# Substitutions in an antibody Fv against a DUF4178 protein

The target was a DUF4178 domain-containing protein from the Asgard group, possibly a single domain of it.

Target sequence: MKPKNQELRRIVCAVGGSQVTVEVGEVFYCEFSRHGSVGEDAEFEIDDTTVFTHERTETEYLYPERMKPGWTGGDAERGKWYFKAHRPGKATLTVRTMFRFEVQDVCRIEITVVF

Starting Fv, numbered sequentially along each chain: VH: QVQLTESGPGLVAPSQSLSITCTVSGFSLTDNPVHWVRQPPGKGLEWLVVIDPEDETGYNSALKSRLSISKDNSKSQVFLKMNSLQTDDTAMYYCARFVLPVYWGQGTTLTVSS VL: DIELTQSPATLSVTPGDSVSLSCRASQSVTDSLHWYQQKSHESPRLLIKYIDELDSGIPSRFSGSGSGTDFTLSINSVETEDFGMYFCQQRGVDGYTFGGGTKLEIK

The predicted pose of the binder on its target:
């Protein structure tokens, strides 16, 4: 049985970058937001997928009542990118926020995986 | 529910070898590393060794020459071997999973005595 | 190799006192510094993970702090169920280390 417990690490990118340690086999997540109708987006990159990988993305609309006919801009959403650590080592998660396909901000999180 | 259970010989003579087994349930050895930790009577915890899902291993450097670890994924078992036992190897031996949430076995006692 | 030195070795207190337990590393460690409680005849129990995060179900009177080489476990208003051993742990790429422990006992 897969446990329902959600003791998953939330990782956050601080100003000037972040350093986070996780364990082999750990699932951890990073939160993001995007708003496609106004040109706001977010993406990530992993520089060494032998160390950790992206497993899945979950999203939800912030204002589901605004997704009805007659509304505009109601597609704001928040989400979680879930990652899994596979082997000891270091790799960088880079998170980019975008406006109209142009990078606005770049944030780097150094992930150290330990046994 | 997650459980780790150690089993071993209890009493062993000096210079012989320890073989102890950790049987796990509630998770797969293909998903999480398993560690061995010992605790001499009345003393602190000493980390010994780890084996991960890909059979990569890490060892306590002071004990590396005497330790080996292996596993059988289909039996959900992790095996610890320690050679050249001395009386100061007398301890409670635990297996543990440290990926959250953390689980420890109840431990098995090894006494090394003539 | 990283060594963790805990002090004091024994701390005698009356229930209701507030206390701090020290863990000092021989070299700088990452945020993977954790604290365990162990009561007589039991396996250790995780209290604090990643320096300052309480594990699920741990009372808020426990807190952790520190960075680099100097770390502290604090217990605000010790309760009778808090007596026992406390260990710090670091987790590194090459392996793990535990501190020698602090015994918290009733005065």
């Amino acid at each position: 049985m897969k446990p329902k417990n959600q003791e998953l690490r939330r990782i956050v990118c601080a100003v000037g970058g972040s350093q986070v340690t996780v364990e082999v086999g750990e699932v951890f997540y990073c939160e993001f937001s995007r708003h496609g109708s106004v040109g706001e987006d977010a993406e990530f990159e992993i520089d060494d997928t032998t160390v950790f990988t992206h497993e899945r993305t979950e999203t939800e609309y912030l204002y589901p009542e605004r997704m009805k006919p007659g509304w505009t801009g109601g597609d704001a959403e928040r989400g979680k990118w879930y990652f899994k650590a596979h082997r000891p080592g270091k790799a960088t998660l880079t998170v980019r926020t975008m406006f109209r396909f142009e990078v606005q901000d770049v944030c780097r999180i150094e992930i150290t995986v330990v046994f | 529910q997650v459980q780790l259970t150690e089993s071993g010989p209890g009493l062993v003579a000096p210079s012989q070898s320890l073989s102890i087994t950790c049987t796990v349930s509630g998770f797969s050895l293909t998903d999480n590393p398993v560690h061995w930790v010992r605790q001499p009577p009345g003393k602190g915890l000493e980390w010994l060794v780890v084996i991960d899902p890909e059979d990569e291993t890490g060892y306590n450097s002071a004990l590396k020459s005497r330790l080996s670890i292996s596993k059988d994924n289909s039996k959900s078992q992790v095996f610890l071997k320690m050679n050249s036992l001395q009386t100061d190897d007398t301890a409670m031996y635990y297996c543990a999973r440290f990926v959250l949430p953390v689980y420890w076995g109840q431990g098995t006692t090894l006494t090394v005595s003539s | 190799d990283i060594e963790l030195t805990q002090s004091p070795a024994t701390l005698s207190v009356t229930p209701g006192d507030s206390v701090s337990l020290s863990c000092r590393a021989s070299q700088s460690v990452t945020d993977s510094l954790h604290w365990y409680q162990q009561k007589s005849h039991e396996s250790p129990r995780l209290l604090i993970k990643y320096i300052d995060e309480l594990d699920s179900g741990i009372p808020s009177r426990f807190s952790g702090s520190g960075s680099g080489t100097d770390f502290t476990l604090s217990i605000n208003s010790v309760e009778t169920e808090d007596f026992g051993m406390y260990f710090c742990q670091q987790r590194g790429v090459d392996g793990y280390t535990f501190g020698g422990g602090t015994k918290l006992e009733i005065k």

All structures and binding effects described here were inferred by computation, and none was measured.

Design 1. Given heavy-chain E54→Y, the model expected essentially unaltered binding. The glutamate, in CDR-H2, had no lasting contact with the target, whereas the tyrosine rested against target H86. That added contact brought no clear benefit, and the starting Fv remained the parent.

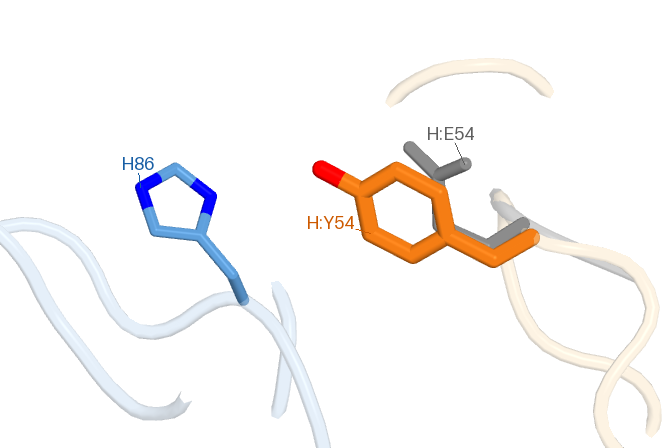
Heavy-chain E54→Y near target H86, with the old side chain in gray, the new one in orange and target residues in blue. In every panel, a dashed line is a polar contact in that particular model; the text counts only contacts that most of the models share.

Design 2. With heavy-chain D31→N/F98→I/L100→I, recognition was predicted to deteriorate sharply. D31 in CDR-H1 had only grazed target K2, G25 and K84, and the two CDR-H3 residues had made no persistent contact. The variant could not be placed reliably on the target, a result those sparse contacts did not explain. The parent was kept.

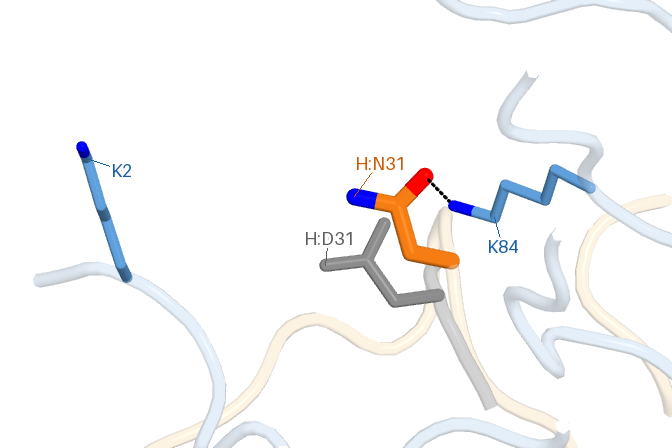
Heavy-chain D31→N with target K2 and K84.

Design 3. In the heavy-chain V99→R variant, predicted recognition was better. The CDR-H3 valine had lain against target E26, while the arginine met target G25 and hydrogen-bonded to its backbone. A long, positive hydrogen-bond donor plausibly suited this acidic stretch better than a short hydrocarbon. Elsewhere, light-chain V93 gained contact with target P88 and G89, although light-chain Y50 lost its hydrogen bond to target E23. This design became the parent.

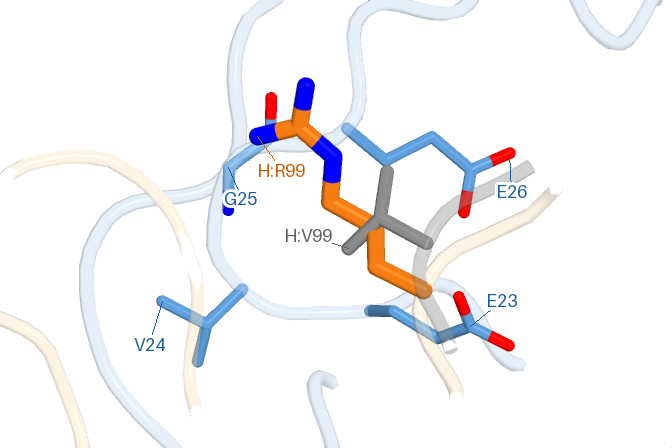
Heavy-chain V99→R with target E23, V24, G25 and E26.

Design 4. Heavy-chain P33→Y with light-chain D31→S/V93→N rendered the modelled binder far less sticky. Heavy-chain P33 had touched target V24 and F115. Light-chain D31 had formed a salt bridge with target R9 and hydrogen bonds with T21, and light-chain V93 had met target P88 and G89. No dependable pose emerged. Added bulk, lost charge or new polarity could each have been responsible, and the parent stood.

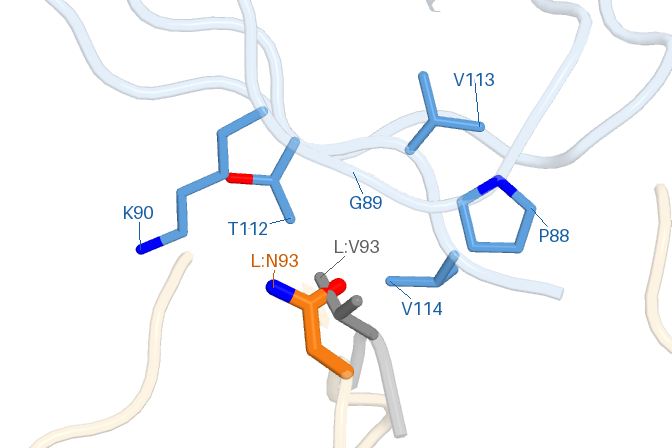
Light-chain V93→N, laid onto the parent's pose, with target P88 to K90 and T112 to V114.

Design 5. Light-chain V93→I seemed to help predicted binding. The CDR-L3 isoleucine kept the valine's contacts with target P88 and G89 and also reached K90 and T112, suggesting that its extra carbon filled the space more fully. Heavy-chain D31 gained a salt bridge with target K84, while light-chain D31 lost its bridge with target R9. The substitution was carried forward.

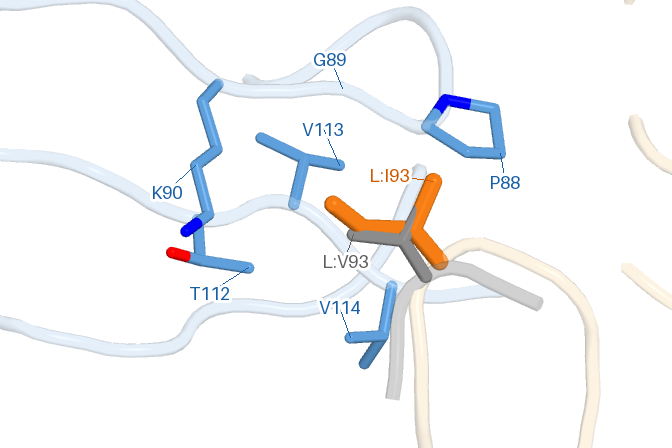
Light-chain V93→I with target P88 to K90 and T112 to V114.

Design 6. Given heavy-chain G58→F and light-chain Y50→E/I93→M, the model expected greatly diminished binding. Heavy-chain G58 had brushed target F115, light-chain Y50 had leaned on and hydrogen-bonded to target R9, and light-chain I93 had occupied the patch around target P88. Although glutamate can in principle pair with arginine, no credible complex was obtained. Blame could not be assigned to any one substitution, and none was kept.

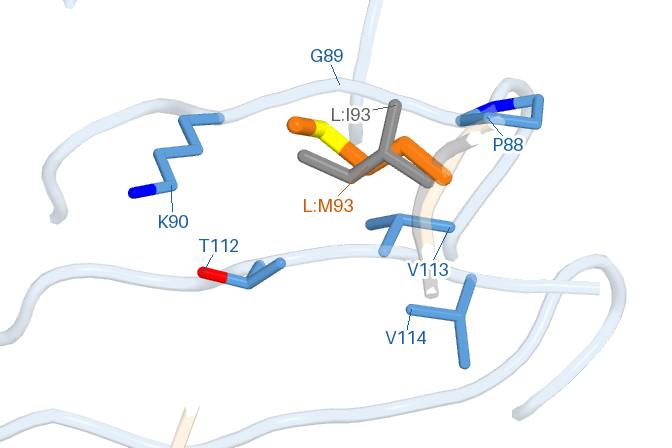
Light-chain I93→M with target P88 to K90 and T112 to V114.

Design 7. With heavy-chain P53→L/E54→Y, recognition was predicted to improve. The leucine extended the proline's contact with target V24 to G25. Where the glutamate had only skimmed target H86, the tyrosine lay against V24 and H86 and hydrogen-bonded to the histidine. Since E54→Y alone had been neutral in design 1, the leucine or the intervening substitutions may have helped position the ring. Both changes entered the parent.

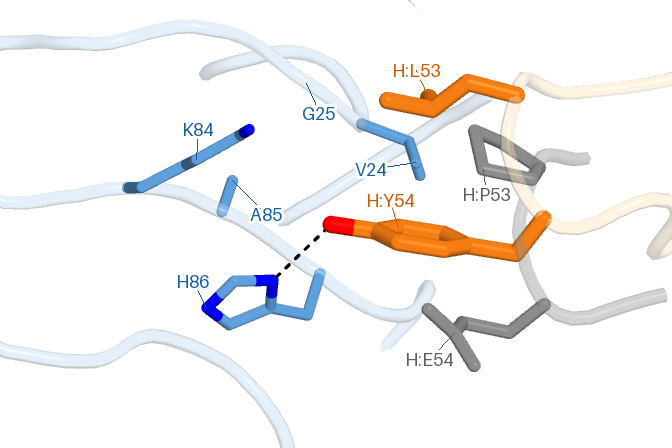
Heavy-chain P53→L/E54→Y with target V24, G25, K84, A85 and H86.

Design 8. In the light-chain D52→S variant, modelled recognition was intact, with no clear gain. Neither side chain at this CDR-L2 position engaged the target, which probably explained why removing the charge mattered little. The parent was retained.

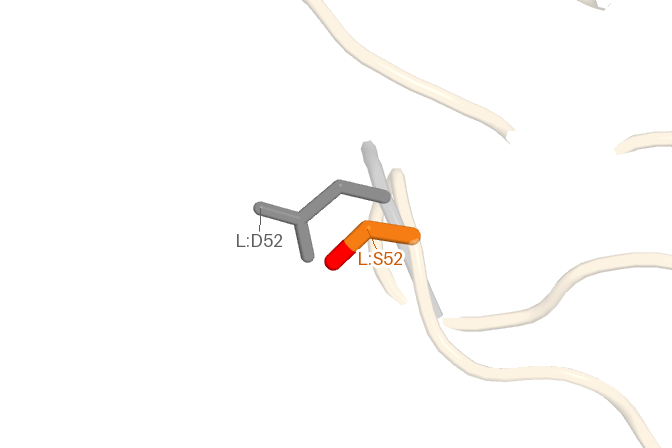
Light-chain D52→S, with no target residue near enough to be drawn.

Design 9. Heavy-chain Y54→E with light-chain G95→S made the binder much less sticky in the prediction. Restoring glutamate removed the tyrosine's contacts with target V24 and H86, and heavy-chain L53 lost touch with target G25. Light-chain position 95 made no lasting contact as either residue. Losing the ring was a plausible cause, but replacing glycine could also have strained CDR-L3. The parent was unchanged.

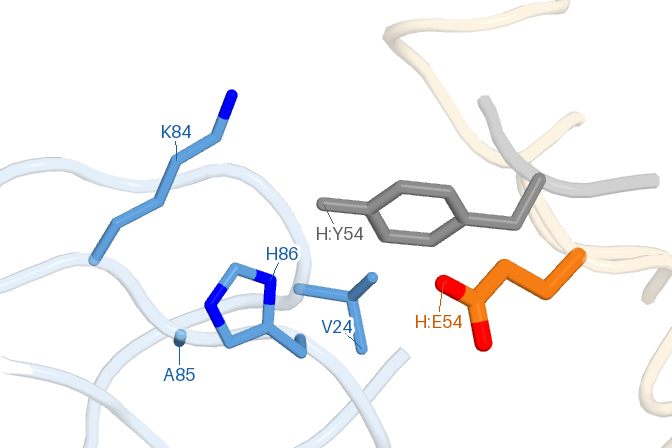
Heavy-chain Y54→E with target V24, K84, A85 and H86.

Design 10. Light-chain I93→F seemed to hurt predicted binding. Phenylalanine touched the same target residues as isoleucine, namely P88, G89, K90 and T112, so the contacts alone gave no explanation. A flat, bulky ring may have fitted less comfortably than a branched aliphatic chain. Isoleucine stayed.

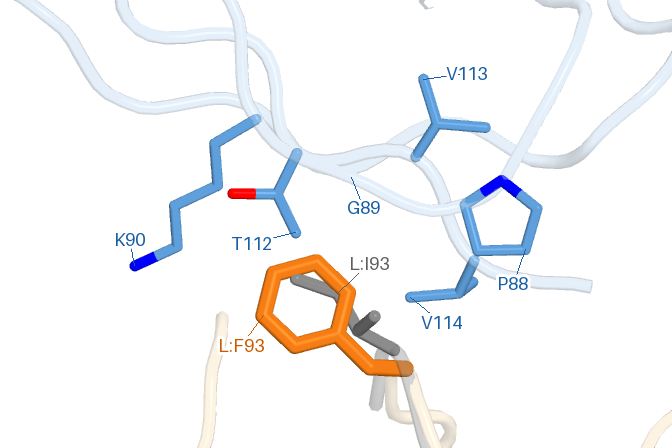
Light-chain I93→F with target P88 to K90 and T112 to V114.

Design 11. Given heavy-chain L53→M and light-chain Y50→W/Y96→R, the model expected much weaker binding. Methionine kept the leucine's contact with target V24 but not G25, and tryptophan lay against target R9 without the tyrosine's hydrogen bond. The new arginine bridged to target E23 and still bonded to the F115 backbone, but lost the ring's packing against that residue. Light-chain R91 also came near the like-charged target R9. The new salt bridge apparently could not offset these changes, and the design was dropped.

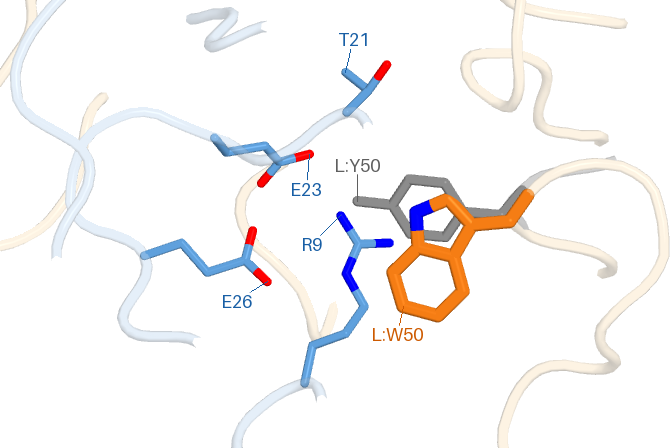
Light-chain Y50→W with target R9, T21, E23 and E26.

Design 12. With heavy-chain L100→R and light-chain G92→Y, recognition was predicted to deteriorate greatly. The leucine had grazed target E23, whereas the arginine pressed against target R9, bringing positive charges together. The glycine had lightly touched target V114. Its replacement met target K90 and T112 and hydrogen-bonded to K90, but light-chain I93 lost target P88, G89 and K90. Repulsion and displacement of the isoleucine were both plausible costs, and the parent was kept.

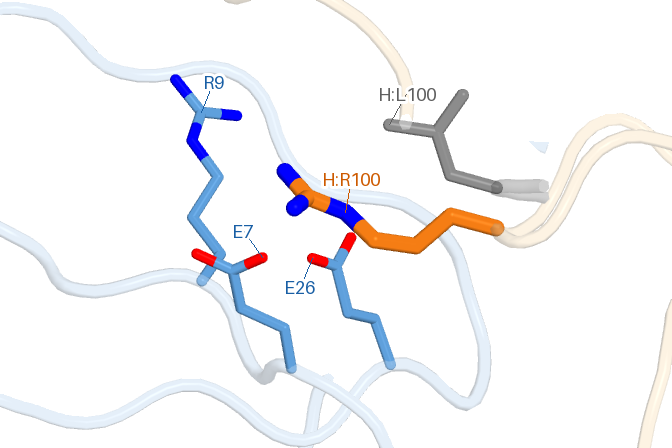
Heavy-chain L100→R with target E7, R9 and E26.

Design 13. In the heavy-chain V50→L/Y54→H variant, predicted recognition was poorer. Leucine touched target F115 as valine had, but heavy-chain H35 and D52 lost that residue. Histidine still met target H86, though without the tyrosine's hydrogen bond or its contact with target V24. Crowding around F115 or the smaller ring could have been responsible, and neither substitution was adopted.

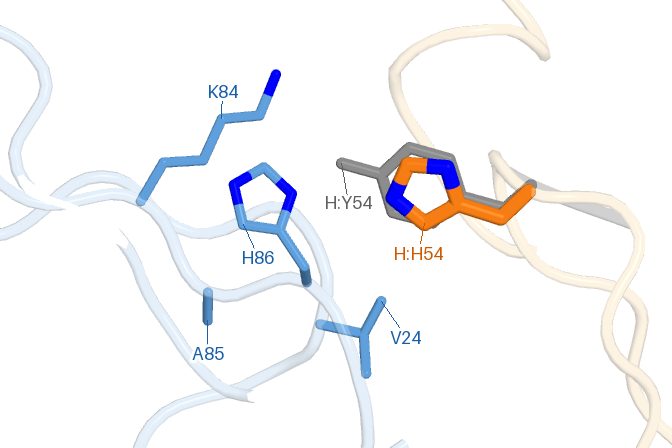
Heavy-chain Y54→H with target V24, K84, A85 and H86.

Design 14. Heavy-chain N32→Y/L100→P with light-chain Y96→F rendered the modelled binder stickier. Heavy-chain Y32 brushed target E23 where asparagine had made no lasting contact, and P100 gave up the leucine's faint contact there. Light-chain F96 lost the tyrosine's hydrogen bond to the target F115 backbone but nestled against both V114 and F115. Heavy-chain R99 took over the salt bridge to target E23 from light-chain R91, and heavy-chain P33 gained target E23 and F115. The benefit could not be traced to one substitution, and all three were carried forward.

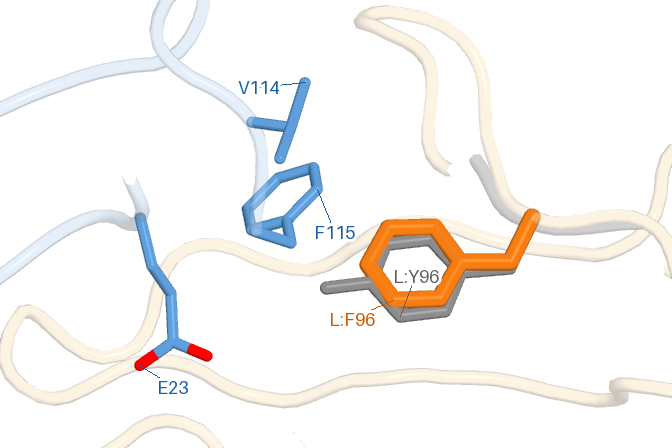
Light-chain Y96→F with target E23, V114 and F115.

Design 15. Heavy-chain E56→Q/T57→G seemed not to matter for predicted binding. Both CDR-H2 positions only skimmed target F115 before and after, so their side chains probably contributed little. The parent was retained.

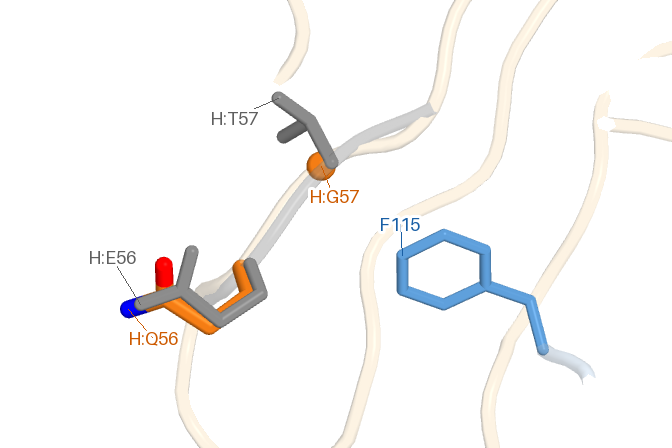
Heavy-chain E56→Q/T57→G with target F115.

Design 16. Given heavy-chain D52→L, the model expected severely diminished binding. The aspartate had touched target V24 and F115, while leucine kept F115 but exchanged V24 for P88. Heavy-chain P33 lost target E23 and F115, and heavy-chain L53 lost target G25. Despite the hydrophobic surroundings, leucine apparently shifted its neighbours unfavorably, and it was not kept.

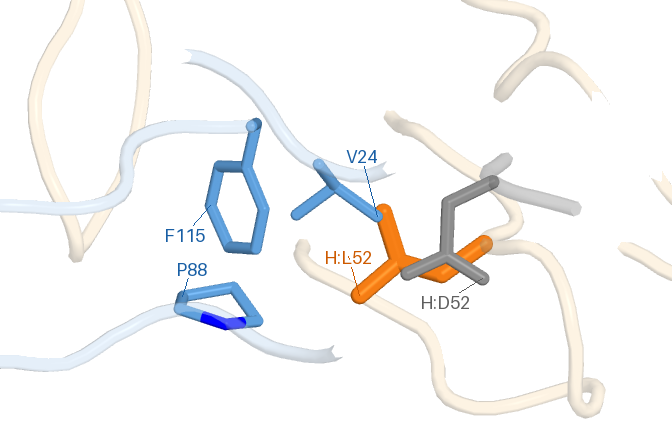
Heavy-chain D52→L with target V24, P88 and F115.

Design 14 was the best overall, with a confidently modelled interface and far better predicted binding than the starting Fv. It carried heavy-chain N32→Y/P53→L/E54→Y/V99→R/L100→P and light-chain V93→I/Y96→F.

Final sequence: VH: QVQLTESGPGLVAPSQSLSITCTVSGFSLTDYPVHWVRQPPGKGLEWLVVIDLYDETGYNSALKSRLSISKDNSKSQVFLKMNSLQTDDTAMYYCARFRPPVYWGQGTTLTVSS VL: DIELTQSPATLSVTPGDSVSLSCRASQSVTDSLHWYQQKSHESPRLLIKYIDELDSGIPSRFSGSGSGTDFTLSINSVETEDFGMYFCQQRGIDGFTFGGGTKLEIK

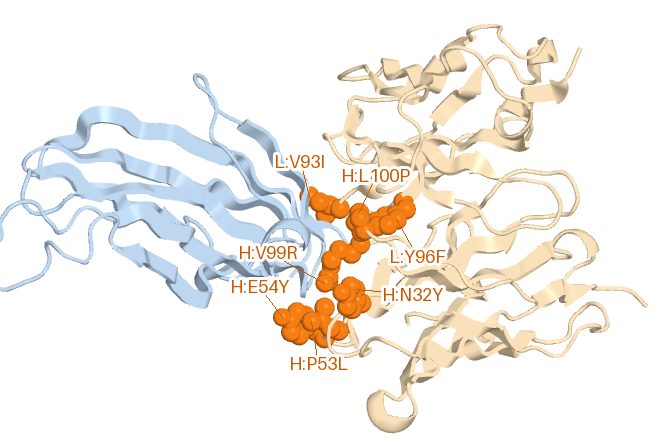
The final complex, with the target in pale blue, the binder in pale orange and side chains that differ from the start as orange spheres.

For this target, the predictions favored close packing around F115, supplied by heavy-chain P33, H35, V50 and D52 and light-chain F96. Along target E23 to E26, they favored a long, positive hydrogen-bond donor, arginine at heavy-chain 99. Target V24, G25 and H86 were best covered by leucine and tyrosine together at heavy-chain 53 and 54. The patch formed by target P88, G89, K90 and T112 preferred a branched aliphatic residue at light-chain 93, with isoleucine ahead of valine and phenylalanine. Polar contacts completed the interface, with light-chain T30 and D31 hydrogen-bonding to target T21 and light-chain Y50 to target R9.

The clearest substitutions to avoid were leucine at heavy-chain 52 and phenylalanine at light-chain 93, each unfavorable alone. Combined substitutions argued more tentatively against positive charge near target R9, bulk at light-chain 92, and replacing the tyrosines at heavy-chain 54 or light-chain 50. The changes tried at light-chain 52 and heavy-chain 56 and 57 had little predicted effect.